# Fitting a nanobody to a helix and loop on RidA

A histidine sat midway along the main helix of this site, offering a ring that can both pack against a side chain and form a hydrogen bond. Around it lay small hydrophobic residues, a lysine, a second helix bearing charged side chains, and a loop. The target was the enamine deaminase RidA (YjgF/YER057c/UK114 family) from Burkholderiales, and the binder was a nanobody of 113 residues. None of these nanobodies was made or assayed, so every structure and binding effect is a prediction.

Target sequence: MSSEPQKAAAAPVTHHNPSFLWDMSAGGFAQISVAEPGRLAFLSGQVAGAPNGEHMPPDLTSQAHIVAANLKMALTELGASANDVVMVRLYVVNATTGRFQQALTALRDTFSGGKPSITTIGVQALYTPDYQLEVEMVVRVP

Starting nanobody: QVQLQESGGGLVQPGGSLRLSCAASGTDVSKKIMGWYRQAPGKERELVASISKDGDTLYAESVEGRFTISRDNVKNTLYLQMNSLKPEDTAMYYCRDLYGKSWGQGTQVTVSS

Predicted starting complex, target first:
Amino acid sequence: MSSEPQKAAAAPVTHHNPSFLWDMSAGGFAQISVAEPGRLAFLSGQVAGAPNGEHMPPDLTSQAHIVAANLKMALTELGASANDVVMVRLYVVNATTGRFQQALTALRDTFSGGKPSITTIGVQALYTPDYQLEVEMVVRVP
Amino acid sequence: QVQLQESGGGLVQPGGSLRLSCAASGTDVSKKIMGWYRQAPGKERELVASISKDGDTLYAESVEGRFTISRDNVKNTLYLQMNSLKPEDTAMYYCRDLYGKSWGQGTQVTVSS
Repeated sequence: MSSEPQKAAAAPVTHHNPSFLWDMSAGGFAQISVAEPGRLAFLSGQVAGAPNGEHMPPDLTSQAHIVAANLKMALTELGASANDVVMVRLYVVNATTGRFQQALTALRDTFSGGKPSITTIGVQALYTPDYQLEVEMVVRVP
Repeated sequence: QVQLQESGGGLVQPGGSLRLSCAASGTDVSKKIMGWYRQAPGKERELVASISKDGDTLYAESVEGRFTISRDNVKNTLYLQMNSLKPEDTAMYYCRDLYGKSWGQGTQVTVSS
């Protein structure tokens, strides 16, 4: 009878904060994320626009909560969790340190349990002037 | 027609607790992203907590760990449990669908010694 030891489940995405780079781990992010071979999902940037054209709230924090919910639903659609998120790009209009922090606070639970790599960028405008933020993600599909 | 009626506000000492309620009709709170907002005198209205259709909750940093948003889908009612209240929590509190267009009358919370 052949019996191989069960290998402990390996994380399909690993996150690294090497000492020669700024340590991002306290903020819940990593400088480097490495995905094992597999399928990658590229999410279009998520905005607070309603699927049926409903009114969009004007303020950054309400829009960020909607975007966080959209990202979480997209992860569920993929059968994925925060641990499967490889890369996040956050775009904020009228950017200040405070507005970035408001957006990141709203997004934190979406990434809780993972440490994706992240880029945060202030932009002059998004597709329409009502959009206050947009978030795109790359996800390794489990 | 959507109607939201906030209640449960009042005067409370620092460190106290209150539970706010938001009775909804004309909408199903379980199928919306719902939130509690507050507005202090002279300040802009701010979102303090939200709950998604899937039940995921998010909080403003100023209230995290102290406030808990929840809903009862049978009663079609949204709640905000507020613990460890501070004077800076003094505001008129409103509930709303985050996509909503209008505000209710709100419920006043006043935290003072």

Residues are numbered sequentially along each chain, not by an antibody scheme. At the start, that histidine, the target's His65, touched the binder's Leu47, Ser50 and Leu58. The binder's Ile33, Leu98 and Tyr99 gathered around the target's Ile66.

## 1. Ser50Pro/Leu98Trp

Ser50Pro/Leu98Trp scored far below the starting design. In CDR2, Ser50 had hydrogen-bonded to the target's His65, while Leu98 in CDR3 had rested against the target's Ile66. The mutant could not be placed reliably on the target. Proline lacks serine's hydroxyl and tryptophan needs more room than leucine, so either could have been responsible.

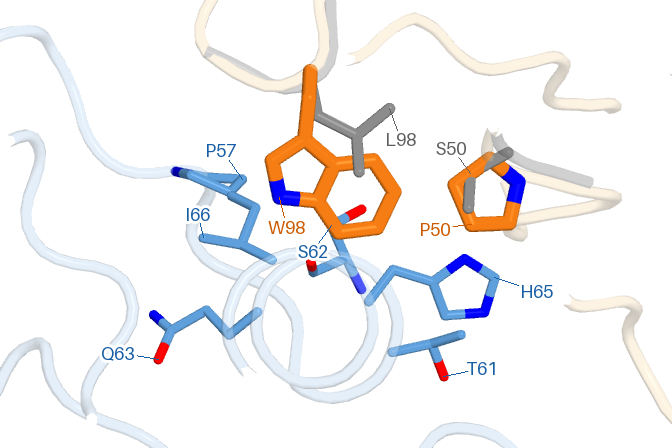
Ser50Pro/Leu98Trp laid onto the earlier pose near the target's Ser62, His65 and Ile66, with old side chains gray, new ones orange and target residues blue. Dashes in these pictures mark polar contacts in a single prediction; the text counts only contacts that most of the models share.

## 2. Asp56Ser/Tyr99Arg

With Asp56Ser/Tyr99Arg, predicted affinity was higher than at the start, and both mutations were kept. At binder position 56, a salt bridge to the target's Lys72 became a hydrogen bond. Arg99 preserved the tyrosine's hydrogen bond to the backbone of the target's Ala48 and its contact with Ile66. It also bonded to the target backbone at His55 and lay against Glu54 instead of Ala50. Arginine's several donors plausibly suited this loop, although the two mutations' effects were not separated.

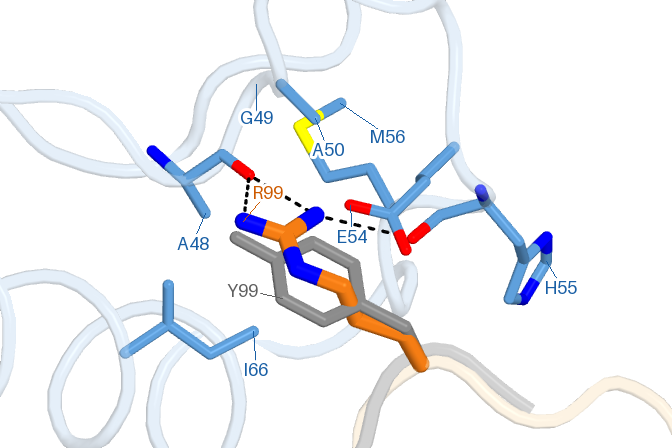
Tyr99Arg beside the target's Ala48, Glu54, His55 and Ile66.

## 3. Val29Ile/Ser52Leu

Val29Ile/Ser52Leu was favored by the calculation over design 2 and became the best design so far. Binder position 29, in CDR1, made no lasting target contact with either side chain. In CDR2, Ser52 had only grazed the target's Ala69, whereas Leu52 settled against both Ala69 and Lys72. The added nonpolar contact may have outweighed the loss of the hydrogen bond from the binder's Ser56 to that lysine, though Ile29 could have helped indirectly.

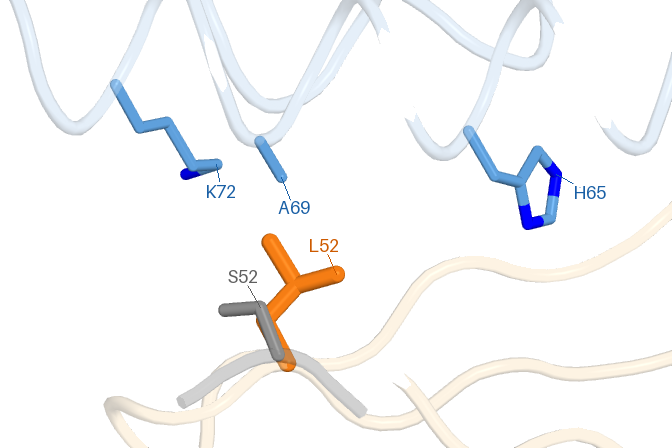
Ser52Leu with the target's His65, Ala69 and Lys72.

## 4. Ser56His

Ser56His gave a better predicted binder than design 3 and was carried forward. The serine had been left in marginal contact with the target's Lys72. Histidine lay against that lysine and hydrogen-bonded to the backbone of the target's Asp109. The gain belonged to this one mutation, probably because the ring could engage both target helices at once.

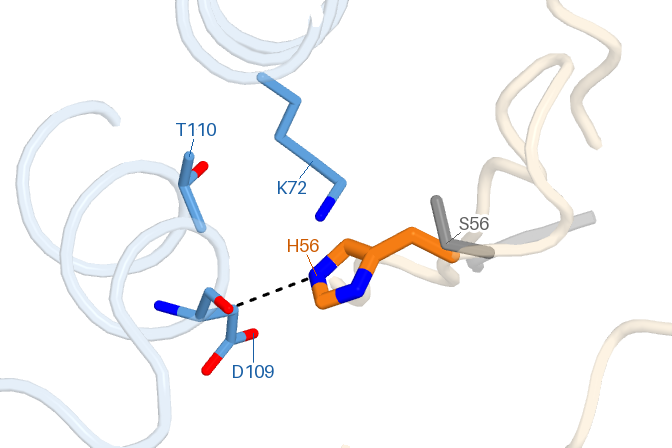
Ser56His near the target's Lys72, Asp109 and Thr110.

## 5. Asp54Asn/His56Arg

Asp54Asn/His56Arg was far inferior by the score to design 4, the best design so far, and yielded no dependable binding geometry. The binder's Asp54 had by then formed a salt bridge with the target's Lys72, which the binder's His56 also touched. Removing a negative charge and adding a positive one beside a lysine may have turned attraction into repulsion.

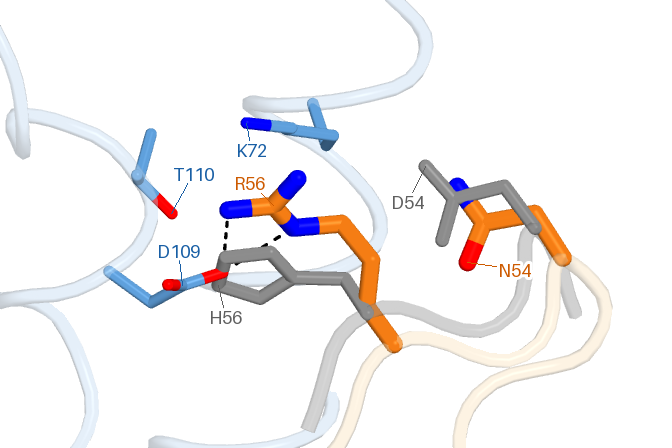
Asp54Asn/His56Arg around the target's Lys72, Asp109 and Thr110.

## 6. Gly100Ile

Gly100Ile left predicted affinity about level with design 4 and was not kept. The backbone of Gly100 in CDR3 had hydrogen-bonded to the target's His55, which isoleucine merely brushed. The binder's Arg96 bonded to that histidine instead, and its Arg99 gained a salt bridge with the target's Glu54, while its Leu52 lost contact with the target's Lys72. Gains and losses apparently cancelled.

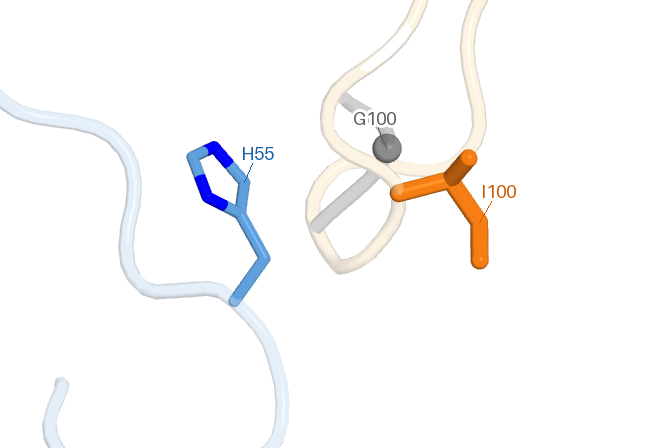
Gly100Ile next to the target's His55.

## 7. Ser50Pro/Leu58Tyr

Ser50Pro/Leu58Tyr was strongly disfavored by the calculation relative to design 4. Both original CDR2 residues had touched the target's His65, and Leu58 had also reached the target's Asp109. No trustworthy model of the new complex emerged. Proline, shared with design 1, may have distorted the binder's strand, but the larger tyrosine was also suspect.

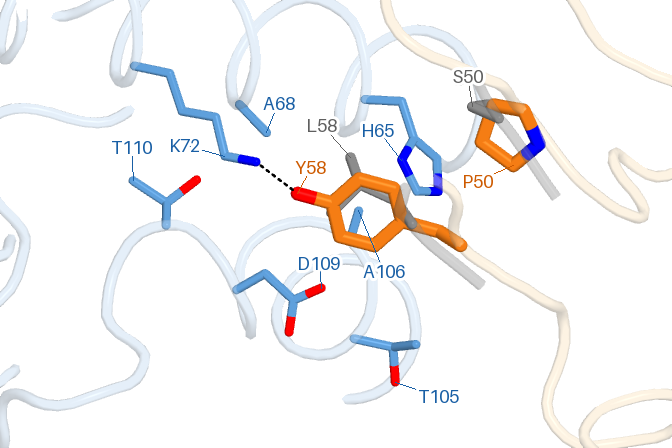
Ser50Pro/Leu58Tyr facing the target's His65, Ala68, Ala106 and Asp109.

## 8. Leu58Tyr/Arg99Trp

For Leu58Tyr/Arg99Trp, predicted affinity was much lower than for design 4, and the binder's placement was uncertain. Leu58 had spanned the target's His65 and Asp109, and Arg99 had bonded to the backbone of the target loop. Either aromatic ring might have crowded its site, and tryptophan also lacked arginine's charge and flexibility.

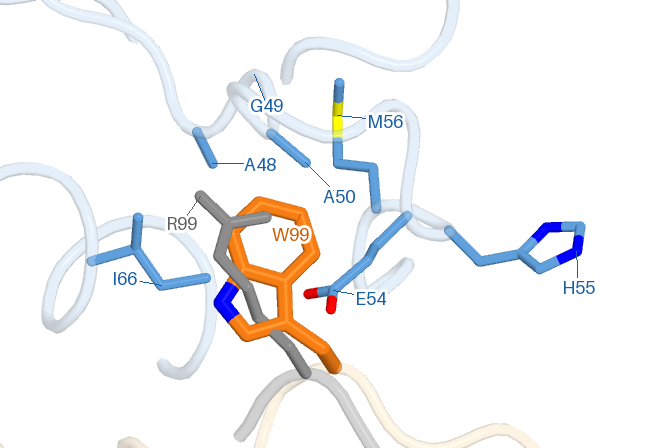
Arg99Trp beside the target's Ala48, Glu54, His55 and Ile66.

## 9. Asp54Met/Leu58Ala

Asp54Met/Leu58Ala made a much poorer predicted binder than design 4, with no well-defined complex. Methionine could not reproduce the aspartate's salt bridge to the target's Lys72, and alanine was probably too short to cover the target's His65 and Asp109. Which loss mattered more remained unknown.

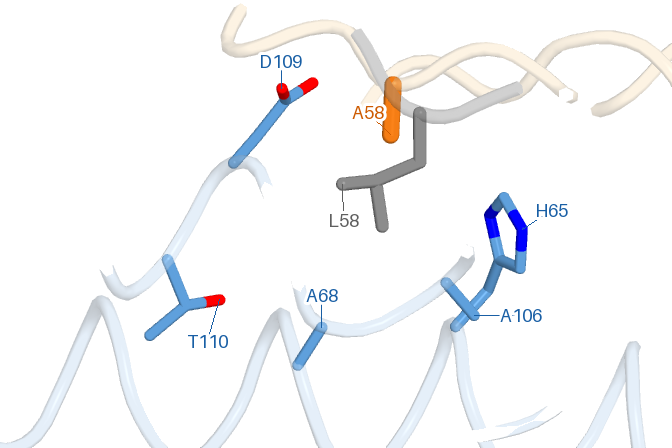
Leu58Ala with the target's His65, Ala68, Ala106 and Asp109.

## 10. Ser50His/Gly100Leu

Ser50His/Gly100Leu scored far below the best design so far. The serine and glycine had hydrogen-bonded to the target's His65 and His55, respectively, and their replacements' contacts could not be established. Since the similar isoleucine had been tolerated at binder position 100, crowding by the ring at position 50 seemed the likelier cause.

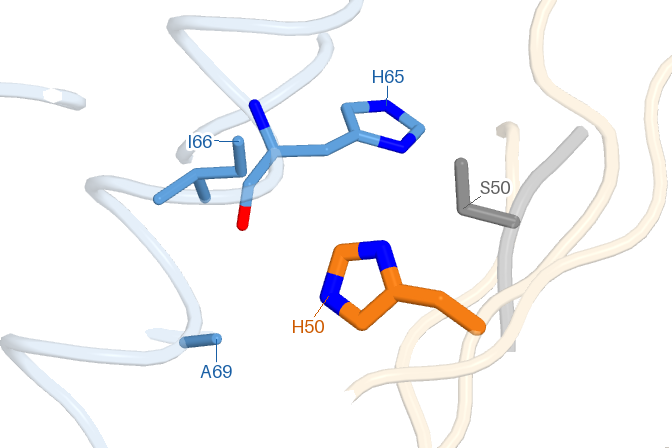
Ser50His near the target's His65, Ile66 and Ala69.

## 11. His56Ser/Arg99Tyr

His56Ser/Arg99Tyr, which restored two earlier side chains, was inferior by the score to design 4. Serine hydrogen-bonded to the target's Lys72 but lacked histidine's link to the target's Asp109. Tyrosine kept the bond to the target's Ala48 backbone and touched its Ala50, Glu54 and Ile66, but missed the backbone of its His55. Histidine had already outscored serine in design 4, so the tyrosine's share of the decline was unclear.

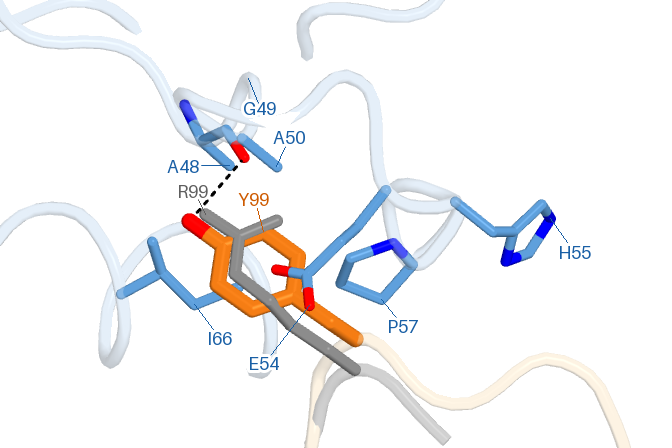
Arg99Tyr among the target's Ala48, Ala50, Glu54, His55 and Ile66.

## 12. Arg99Pro

With Arg99Pro, predicted affinity was far lower than for design 4, and no reliable pose was found. Proline has no side-chain donors to replace arginine's bonds to the target backbone at Ala48 and His55. Its rigid ring may also have reshaped CDR3.

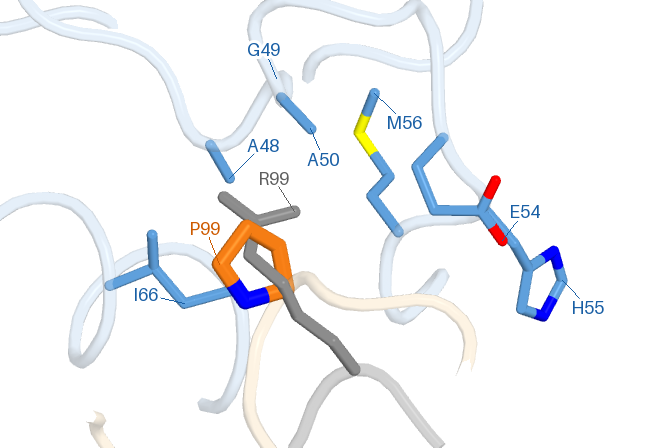
Arg99Pro opposite the target's Ala48, Glu54, His55 and Ile66.

## 13. Leu52Gly/Gly100Gln

Leu52Gly/Gly100Gln was heavily disfavored by the calculation against design 4. Gly52 gave up the leucine's contacts with the target's Ala69 and Lys72, and Gln100 only skimmed the target's His55, without the former hydrogen bond. Elsewhere, the binder's His56 lost its bond to the target's Asp109, and the binder's Glu64 lost its salt bridge to the target's Arg108. These wider losses suggested that the nanobody had shifted on the site.

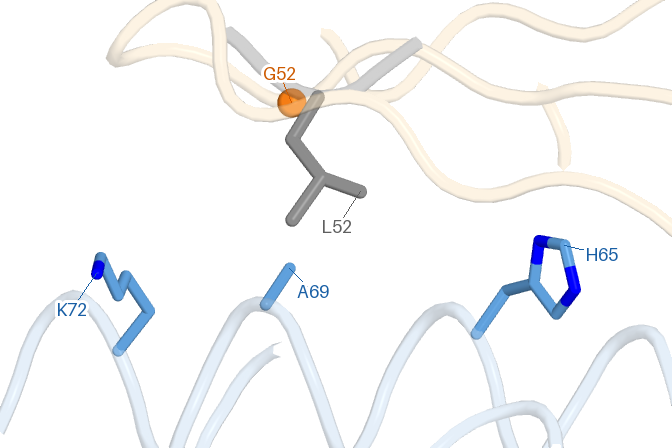
Leu52Gly with the target's His65, Ala69 and Lys72.

## 14. Ser50Phe/Gly100Phe

Ser50Phe/Gly100Phe produced a far poorer predicted binder than design 4. The original residues had bonded to the target's His65 and His55, but the mutant's orientation was too uncertain to assign contacts. The result fitted a shortage of room at binder position 50, although the second phenylalanine could have contributed.

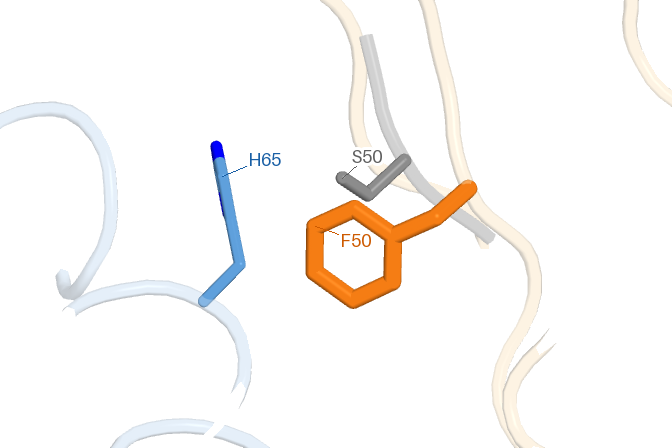
Ser50Phe beside the target's His65.

## 15. His56Gln

His56Gln scored below the best design so far. Glutamine lay against the target's Lys72 and hydrogen-bonded to it, but made no bond to the target's Asp109 backbone. The binder's Leu52 also lost contact with the lysine. As with serine, bonding to the lysine seemed to be worth less than reaching the second helix.

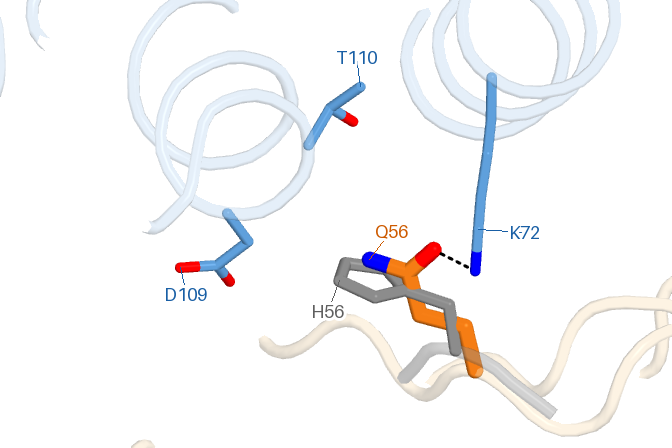
His56Gln near the target's Lys72, Asp109 and Thr110.

## 16. Arg99Glu

Arg99Glu was greatly inferior by the score to design 4 and had no credible placement on the target. Glutamate's carboxylate could not donate the hydrogen bonds that arginine had made to the target backbone at Ala48 and His55. It may also have been repelled by the target's Glu54.

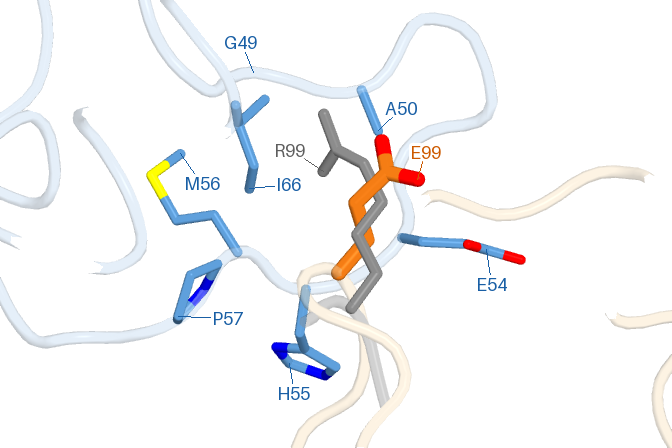
Arg99Glu with the target's Ala50, Glu54, His55 and Ile66.

## What the target wants from a binder

Design 4 was the best overall and scored far above the start, with a confidently modelled interface. It carried Val29Ile/Ser52Leu/Asp56His/Tyr99Arg.

Final nanobody: QVQLQESGGGLVQPGGSLRLSCAASGTDISKKIMGWYRQAPGKERELVASILKDGHTLYAESVEGRFTISRDNVKNTLYLQMNSLKPEDTAMYYCRDLRGKSWGQGTQVTVSS

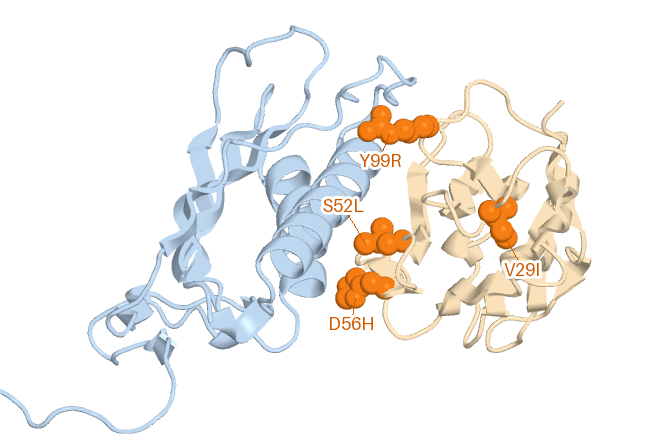
The final complex, with the target pale blue, the binder pale orange and side chains that differ from the start as orange spheres.

Around the target's Lys72, the predictions favored a binder with leucine at 52 for nonpolar contact, aspartate at 54 for a salt bridge, and histidine at 56 to reach the target's Asp109 backbone. Of these, only the histidine was supported by single mutations. Against the target's His65, they favored retaining the binder's small, polar Ser50 and aliphatic Leu58. The binder's Ile33, Tyr37, Leu47 and Leu98 also lined that helix, but were never varied alone.

At the target loop, the best-scoring design used arginine at binder position 99, a long hydrogen-bond donor able to reach the backbone. Position 100 accepted glycine or isoleucine.

The predictions argued most directly against proline or glutamate at binder position 99, and less strongly against serine or glutamine at 56. Paired mutations also cautioned against proline or aromatic rings at 50, resizing Leu58, removing the side chain at 52, and making the binder more positive beside the target's Lys72.